Scientist: The target is a SiaC family regulatory phosphoprotein domain-containing protein from the Bacteroidota/Chlorobiota group.

Target sequence: MEDLIIRGEKKTYFTPDVNFSASTGICTISGESYQEETFEFFNRLIAWLEEYIVKIRKPIEMNYKLTYFNTSSARAIQEMVIMLKKYKDQGGNVTINWYYVDEEDSTYEEAEDMQAQVGIRFNMIKMEGND

Starting nanobody, numbered sequentially: QVQLVESGGGSVQAGGSLRLSCVASGDTLFIRVMGWFRQAPGKEREGVAALSVSLGLTYYADSVKGRFTVSLDNAKNTVYLQMNSLKPEDTALYYCAADRAVLTPQLEPKSYGYWGQGTQVTVSA

In silico complex, binder last:
Amino acid sequence: MEDLIIRGEKKTYFTPDVNFSASTGICTISGESYQEETFEFFNRLIAWLEEYIVKIRKPIEMNYKLTYFNTSSARAIQEMVIMLKKYKDQGGNVTINWYYVDEEDSTYEEAEDMQAQVGIRFNMIKMEGND
Amino acid sequence: QVQLVESGGGSVQAGGSLRLSCVASGDTLFIRVMGWFRQAPGKEREGVAALSVSLGLTYYADSVKGRFTVSLDNAKNTVYLQMNSLKPEDTALYYCAADRAVLTPQLEPKSYGYWGQGTQVTVSA
Repeated sequence: MEDLIIRGEKKTYFTPDVNFSASTGICTISGESYQEETFEFFNRLIAWLEEYIVKIRKPIEMNYKLTYFNTSSARAIQEMVIMLKKYKDQGGNVTINWYYVDEEDSTYEEAEDMQAQVGIRFNMIKMEGND
Repeated sequence: QVQLVESGGGSVQAGGSLRLSCVASGDTLFIRVMGWFRQAPGKEREGVAALSVSLGLTYYADSVKGRFTVSLDNAKNTVYLQMNSLKPEDTALYYCAADRAVLTPQLEPKSYGYWGQGTQVTVSA
């Protein structure tokens, strides 16, 4: 299977940058997500993860470096986390890193809620300076 | 909240065919797998066929391979089970199931979170 590389867009709507590596299992989503066609965008990411789990079954490191995301994006991200949780429960090796700037940010609160609702722990990583 | 409704069950003589349908409704956008299961009286529920919605991969129990075909129509909310060359041992209550995550093994009932109420298939000798 091939890598998933998507360059984010910042025009009428915002889509994040995506870099999912098939050879390493290191997956990064970064930037902002505010868009009307949220499910079409995130369905590509979730389908890629599904294929990786079914065909490769190696460790996954998911890195969320999101500075903003709307409610529909939050739901799609939660679906990704649910899939990763199920993989871990079936013996898969999963690491989730959630990067944040400030504990008062809505993205920090969303991550805390997702951990509780899904039942999986993230590494909460505070960003220092410019990334 | 996903609802699954099966239809198409009935009675048929051995060697006959039936086509089961399962319509998914509600929060269906992130369903990743749909499958068919069956339970004969006094037996445990067993996997029959499953389909990965996004990958298009199909999975069949050995007992039905070559006779049954699982498919998804273009609406993606309906899965079918075409059952050909039916045998009396295919008699069972057939259930549609679905889940929002990758399921391995795909024919294991405990891997599925959403279930229909079932449709009866009876095959006479």

Every structure and binding effect discussed here is a prediction, and none is a measurement.

Does S54K/L55R/R100V/A101F do anything to binding at all?

Colleague: Yes, it is predicted to weaken it greatly. In the starting design, CDR2's S54 hydrogen-bonds to target E50 and L55 lies against target E50 and E51. In CDR3, R100 forms a salt bridge with target E79, and A101 fits against target M83 and K86. Valine cannot keep that bridge and phenylalanine may crowd the site, but the variant has no reliable pose to confirm either.

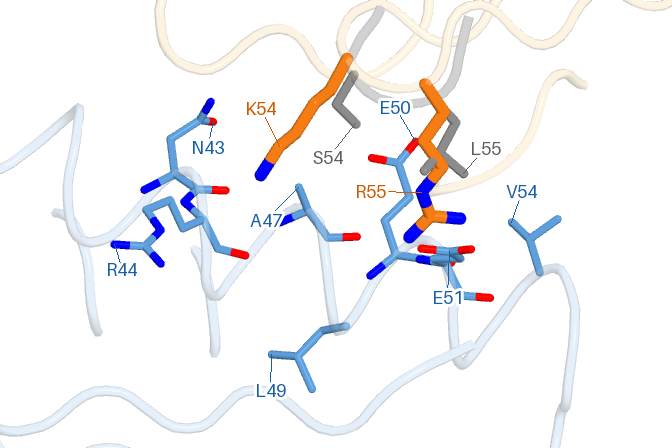
L55R and S54K laid onto the earlier pose near target E50 and E51, with old side chains gray, new ones orange and target residues blue. Dashes in these pictures mark polar contacts in a single prediction; a bond that most other predictions lack is treated as absent in the text.

Scientist: Does L57W/D99Y/V102W leave binding unchanged?

Colleague: No, predicted binding drops sharply. Binder L57 only grazes the target, but D99 pairs with target K86, and V102 nestles against target E50, I53 and M83. Losing a charge while adding three large rings could spoil the fit, though no dependable complex emerges.

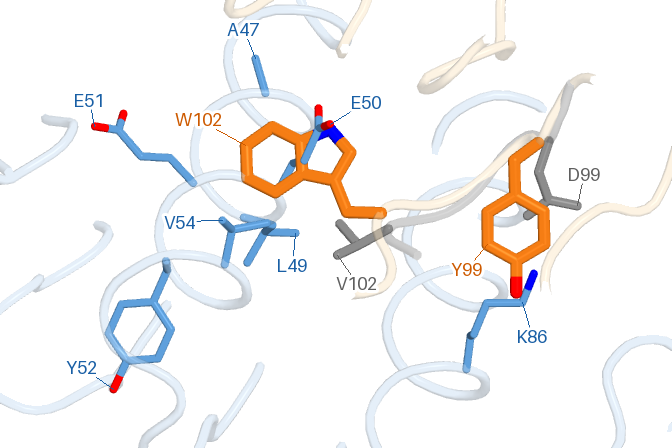
V102W and D99Y laid onto the earlier pose, with target E50, V54 and K86.

Scientist: Does D99E/L103F tend to improve or spoil binding?

Colleague: It is expected to spoil it badly. Binder L103 makes little contact, and glutamate keeps the charge D99 offers target K86. Its extra length might misplace that charge, but with two substitutions and an unsettled pose, the cause stays open. The starting design remains the current lead.

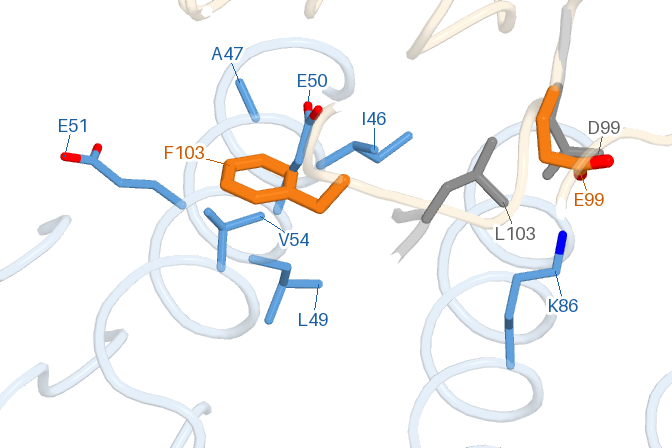
L103F and D99E laid onto the earlier pose, with target E50, V54 and K86.

Scientist: Suppose I say L29F/S54N/G113D impairs recognition of the target. True?

Colleague: Not true; predicted recognition improves, and this becomes the current lead. In CDR1, the larger F29 keeps leucine's contact with target F39 and also reaches target N43. N54 preserves the hydrogen bond to target E50 while touching target A47. In CDR3, D113 gives target K86 a second acidic partner, where glycine made no lasting contact. Any of these could contribute.

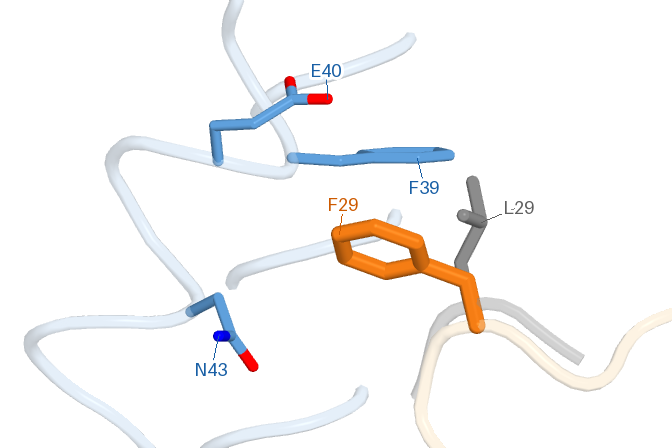
L29F beside target F39, E40 and N43.

Scientist: Does N54K/A101Y sacrifice binding strength?

Colleague: Yes, a great deal of predicted strength goes, and no convincing pose remains. The step replaces N54, with its hydrogen bond to target E50, and the small A101 against target M83 and K86. Like the first step, it combines lysine at 54 with a ring at 101, so I suspect crowding but cannot separate the two.

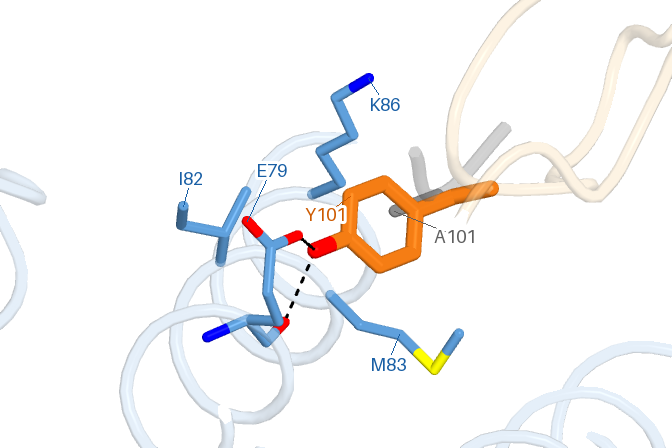
A101Y with target E79, I82, M83 and K86.

Scientist: Does L103W/T104S affect binding at all?

Colleague: Yes, it weakens modelled binding severely. In the current lead, CDR3's L103 rests on target I53 and T104 hydrogen-bonds to target R57, a loop residue. Serine keeps a hydroxyl, so tryptophan's bulk is a plausible culprit, but the variant cannot be placed with confidence.

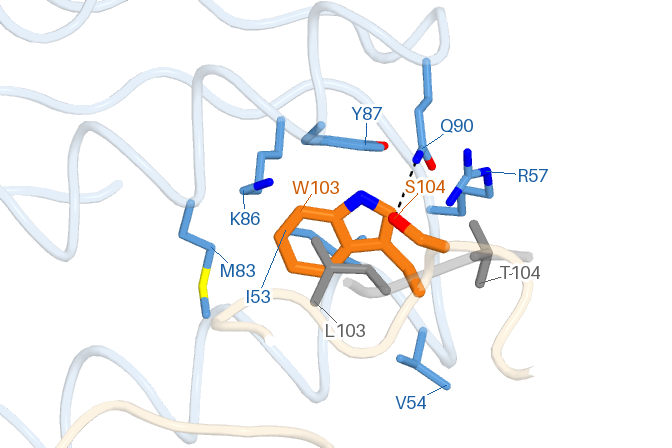
L103W and T104S with target I53, R57 and Q90.

Scientist: Is binding unchanged by V53I/S111N?

Colleague: No, predicted binding goes up, making this the current lead. Binder position 53 in CDR2 has no steady target contact either way. In CDR3, N111 keeps serine's hydrogen bond to target Q90 but loses a backbone one to target K86.

Elsewhere, binder R32 gains a salt bridge with target E50, R100 reaches target I82, and T104 trades its hydrogen bond to target R57 for a backbone one to Q90. Binder A101 leaves target M83. The benefit may be indirect, through how the loops settle.

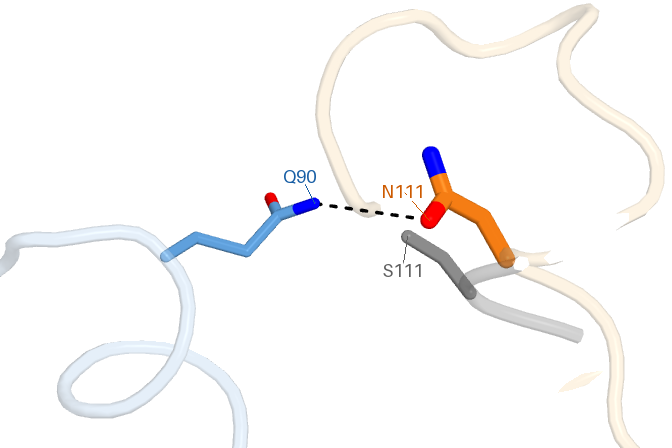
S111N beside target Q90.

Scientist: Would V33I/L57E/V102F improve or spoil binding?

Colleague: It tends to spoil it in the predictions. Binder position 33 in CDR1 stays out of contact, and F102 touches target E50 and V54 just as valine does. E57 loses leucine's faint touch on target V54, and binder L55 comes away from target E50 and E51. An added acid near that acidic patch may be unwelcome.

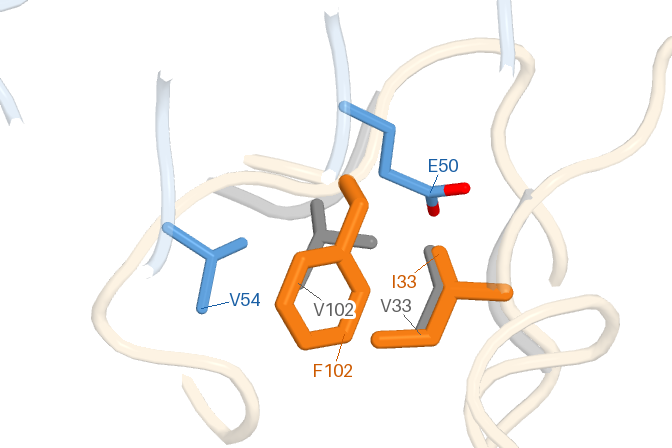
V102F and V33I with target E50 and V54.

Scientist: F29Y/N54F would impair recognition. Is that true?

Colleague: True, predicted recognition suffers greatly. Y29 still lies on target F39 and N43 and adds hydrogen bonding to the target backbone at F39 and E40. F54 extends from target A47 to N43, and binder A101 and T104 regain their earlier contacts. But binder R32 loses its salt bridge with target E50, which may matter more than those additions.

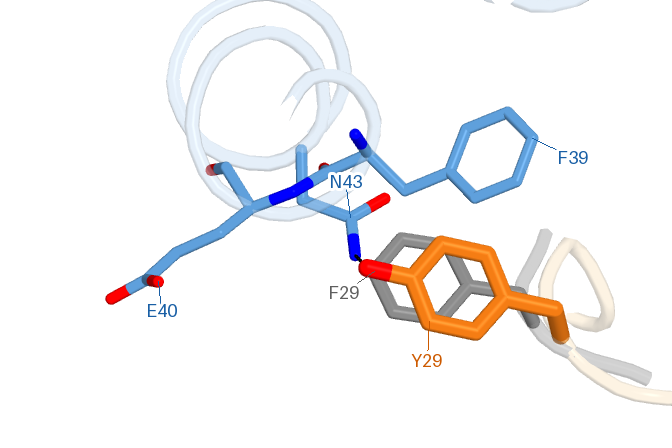
F29Y with target F39, E40 and N43.

Scientist: Does F29Y/F30A/L55K cost binding strength?

Colleague: Yes, the computed loss is large. CDR1's F30 sits among target F39, I46, R75, A76 and E79, whereas alanine merely brushes E79. The pose shifts, and Y29 moves onto target A76 and E79. K55 gains a salt bridge with target E51 but gives up leucine's packing on target E50 and V54. Removing the well-surrounded F30 ring seems the likeliest cause, though it isn't isolated.

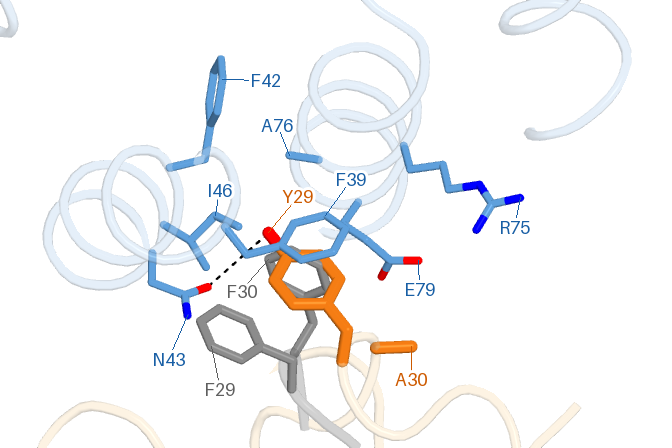
F29Y and F30A with target F39, I46, R75, A76 and E79.

Scientist: Does S52L/L57I/L103F/E108D do anything to binding?

Colleague: Yes, it is predicted to strengthen it, and this becomes the current lead. Leucine at 103 touches target K86 and Q90, while F103 settles among target I53, V54, M83 and Y87, with a backbone hydrogen bond to Q90. That largely nonpolar patch suits an aromatic ring. In CDR2, L52 exchanges a hydrogen bond to target E50 for packing on target V54. Binder V102 withdraws from target E50 and V54, I57 stays marginal, and D108 makes no steady contact.

Scientist: How does that square with the earlier L103F?

Colleague: That one comes with D99E, on the starting design. Either the glutamate or the different background could explain the contrast. Here F103 looks important, but it shares the step with three other substitutions.

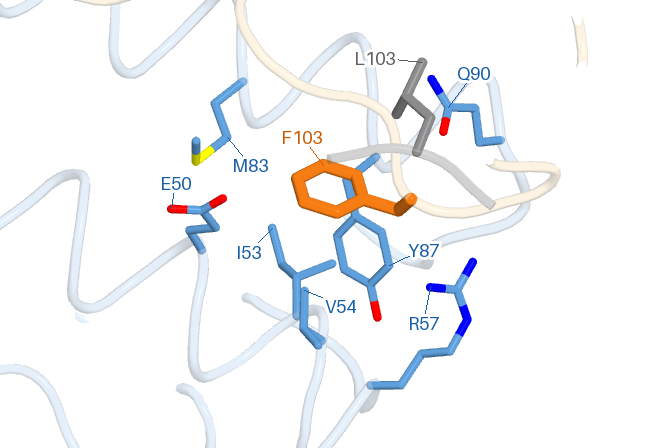
L103F with target I53, V54, M83, Y87 and Q90.

Scientist: Does N54H/D99T/R100S/F103I leave binding as it is?

Colleague: No, expected binding falls steeply. H54 lies against target A47, which asparagine now only skims. T99 and S100 offer hydrogen bonds to target K86 and E79 in place of salt bridges, and I103 abandons the nonpolar patch, just brushing target Q90. Both charge pairing and packing diminish, so either could be responsible.

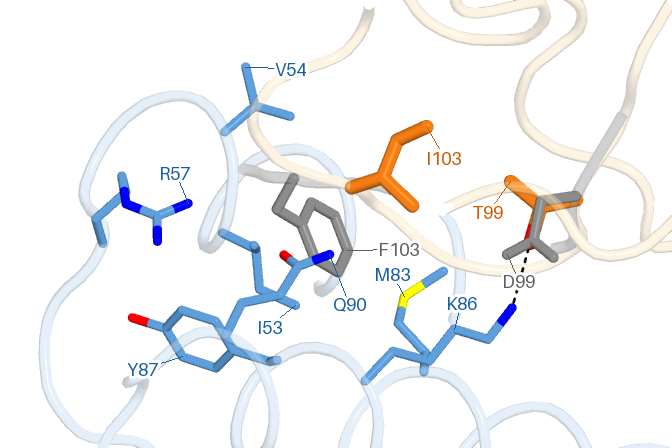
F103I and D99T with target I53, V54, M83, K86, Y87 and Q90.

Scientist: Is F29P/T104K/N111H likely to help or spoil binding?

Colleague: It spoils predicted binding substantially. P29 keeps target F39 but loses N43. K104 retains threonine's contacts yet brings a positive charge close to target R57, which probably repels it. H111 adds hydrogen bonds to target K86 and Q90, while binder F103 slips off target I53 and A101 off target M83.

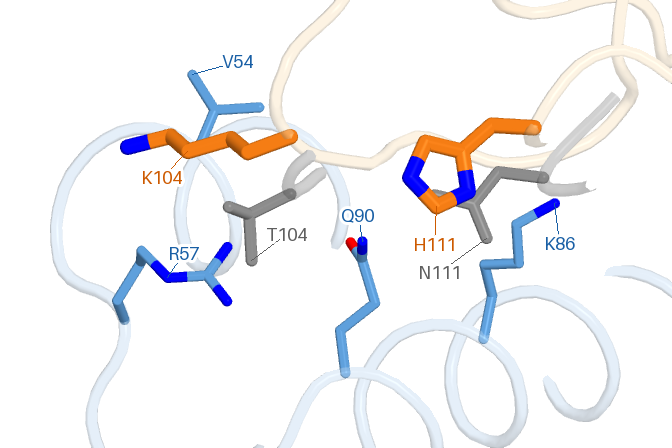
T104K and N111H with target R57, K86 and Q90.

Scientist: D99S/F103Y would impair recognition. True?

Colleague: True, and severely in the predictions, with no trustworthy pose. Serine cannot maintain D99's salt bridge to target K86, and tyrosine would bring a hydroxyl to the patch around target I53, V54 and M83. Either might be costly.

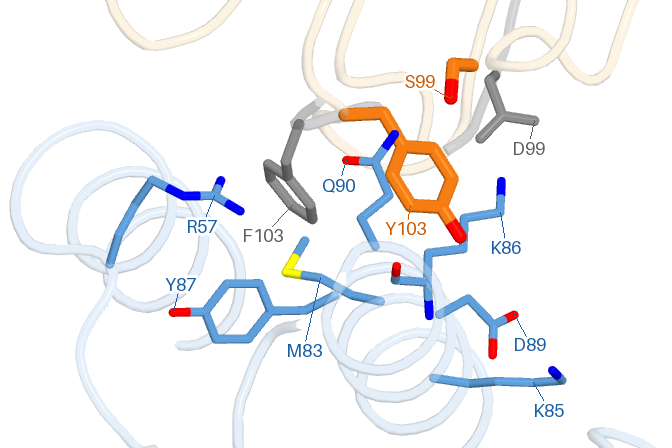
F103Y and D99S with target M83, K86, Y87 and Q90.

Scientist: Does D27R/F29Y/N54V/F103W sacrifice strength?

Colleague: Yes, predicted strength falls a long way. CDR1's D27 forms a salt bridge with target R75, so arginine would turn attraction into repulsion. The step also enlarges two well-packed binder rings and replaces the lightly engaged N54. Without a credible pose, I cannot apportion the loss.

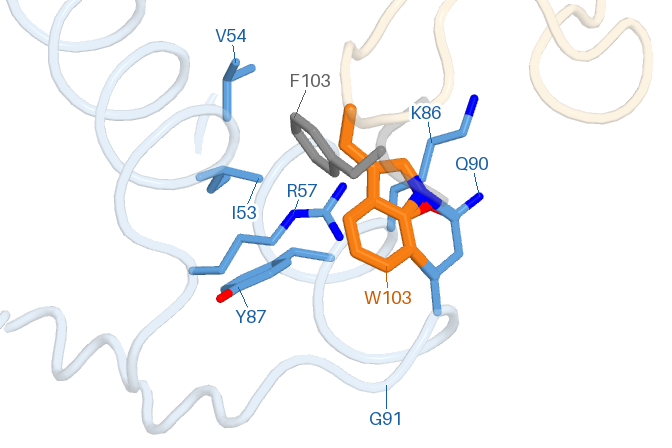
F103W with target I53, V54, Y87 and Q90.

Scientist: Does N54F/V102F/F103L/N111S have any effect on binding?

Colleague: Yes, it weakens computed binding greatly. F102 takes over target I53, V54 and M83, while L103 retreats to target K86 and Q90. F54 touches target N43, S111 loses target Q90, and binder R100 leaves target I82. A ring at 102 apparently does not make up for the other changes.

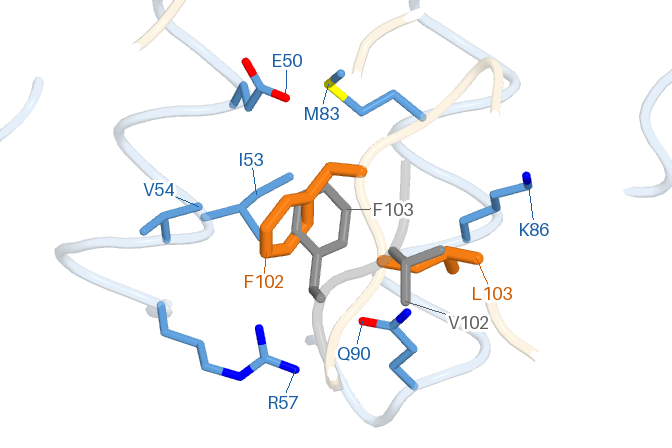
F103L and V102F with target I53, V54, M83, K86 and Q90.

Scientist: Which design comes out best overall?

Colleague: The current lead, carrying L29F/S52L/V53I/S54N/L57I/L103F/E108D/S111N/G113D. It is predicted to bind far better than the starting design, with a confidently modelled interface.

Final sequence: QVQLVESGGGSVQAGGSLRLSCVASGDTFFIRVMGWFRQAPGKEREGVAALLINLGITYYADSVKGRFTVSLDNAKNTVYLQMNSLKPEDTALYYCAADRAVFTPQLDPKNYDYWGQGTQVTVSA

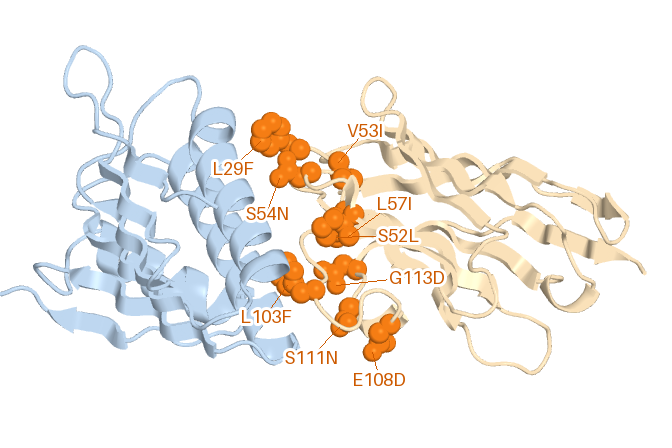
The whole final complex, with the target pale blue, the binder pale orange and side chains that differ from the start as orange spheres.

Scientist: So what does this target want from a binder?

Colleague: The predictions favor nonpolar packing at two patches on its helices. Binder F29 and F30 cover the one around target F39, with F30 reaching I46 and A76. Binder F103 covers target I53, V54, M83 and Y87, with L52 and L55 also on V54 and a small A101 against M83.

They also favor complementary charges: binder D27 for target R75, R32 for E50, R100 for E79, and both D99 and D113 for K86. Neutral polar side chains, binder T104 and N111, suit the edge near target R57 and Q90.

Since substitutions always come in groups, the cautions are inferences. The predictions favor leaving D99 and F30 intact, keeping phenylalanine over tyrosine at 29 and 103, and avoiding tryptophan at 103, rings at 54, 101 or 102, and positive charges facing target R57 or R75.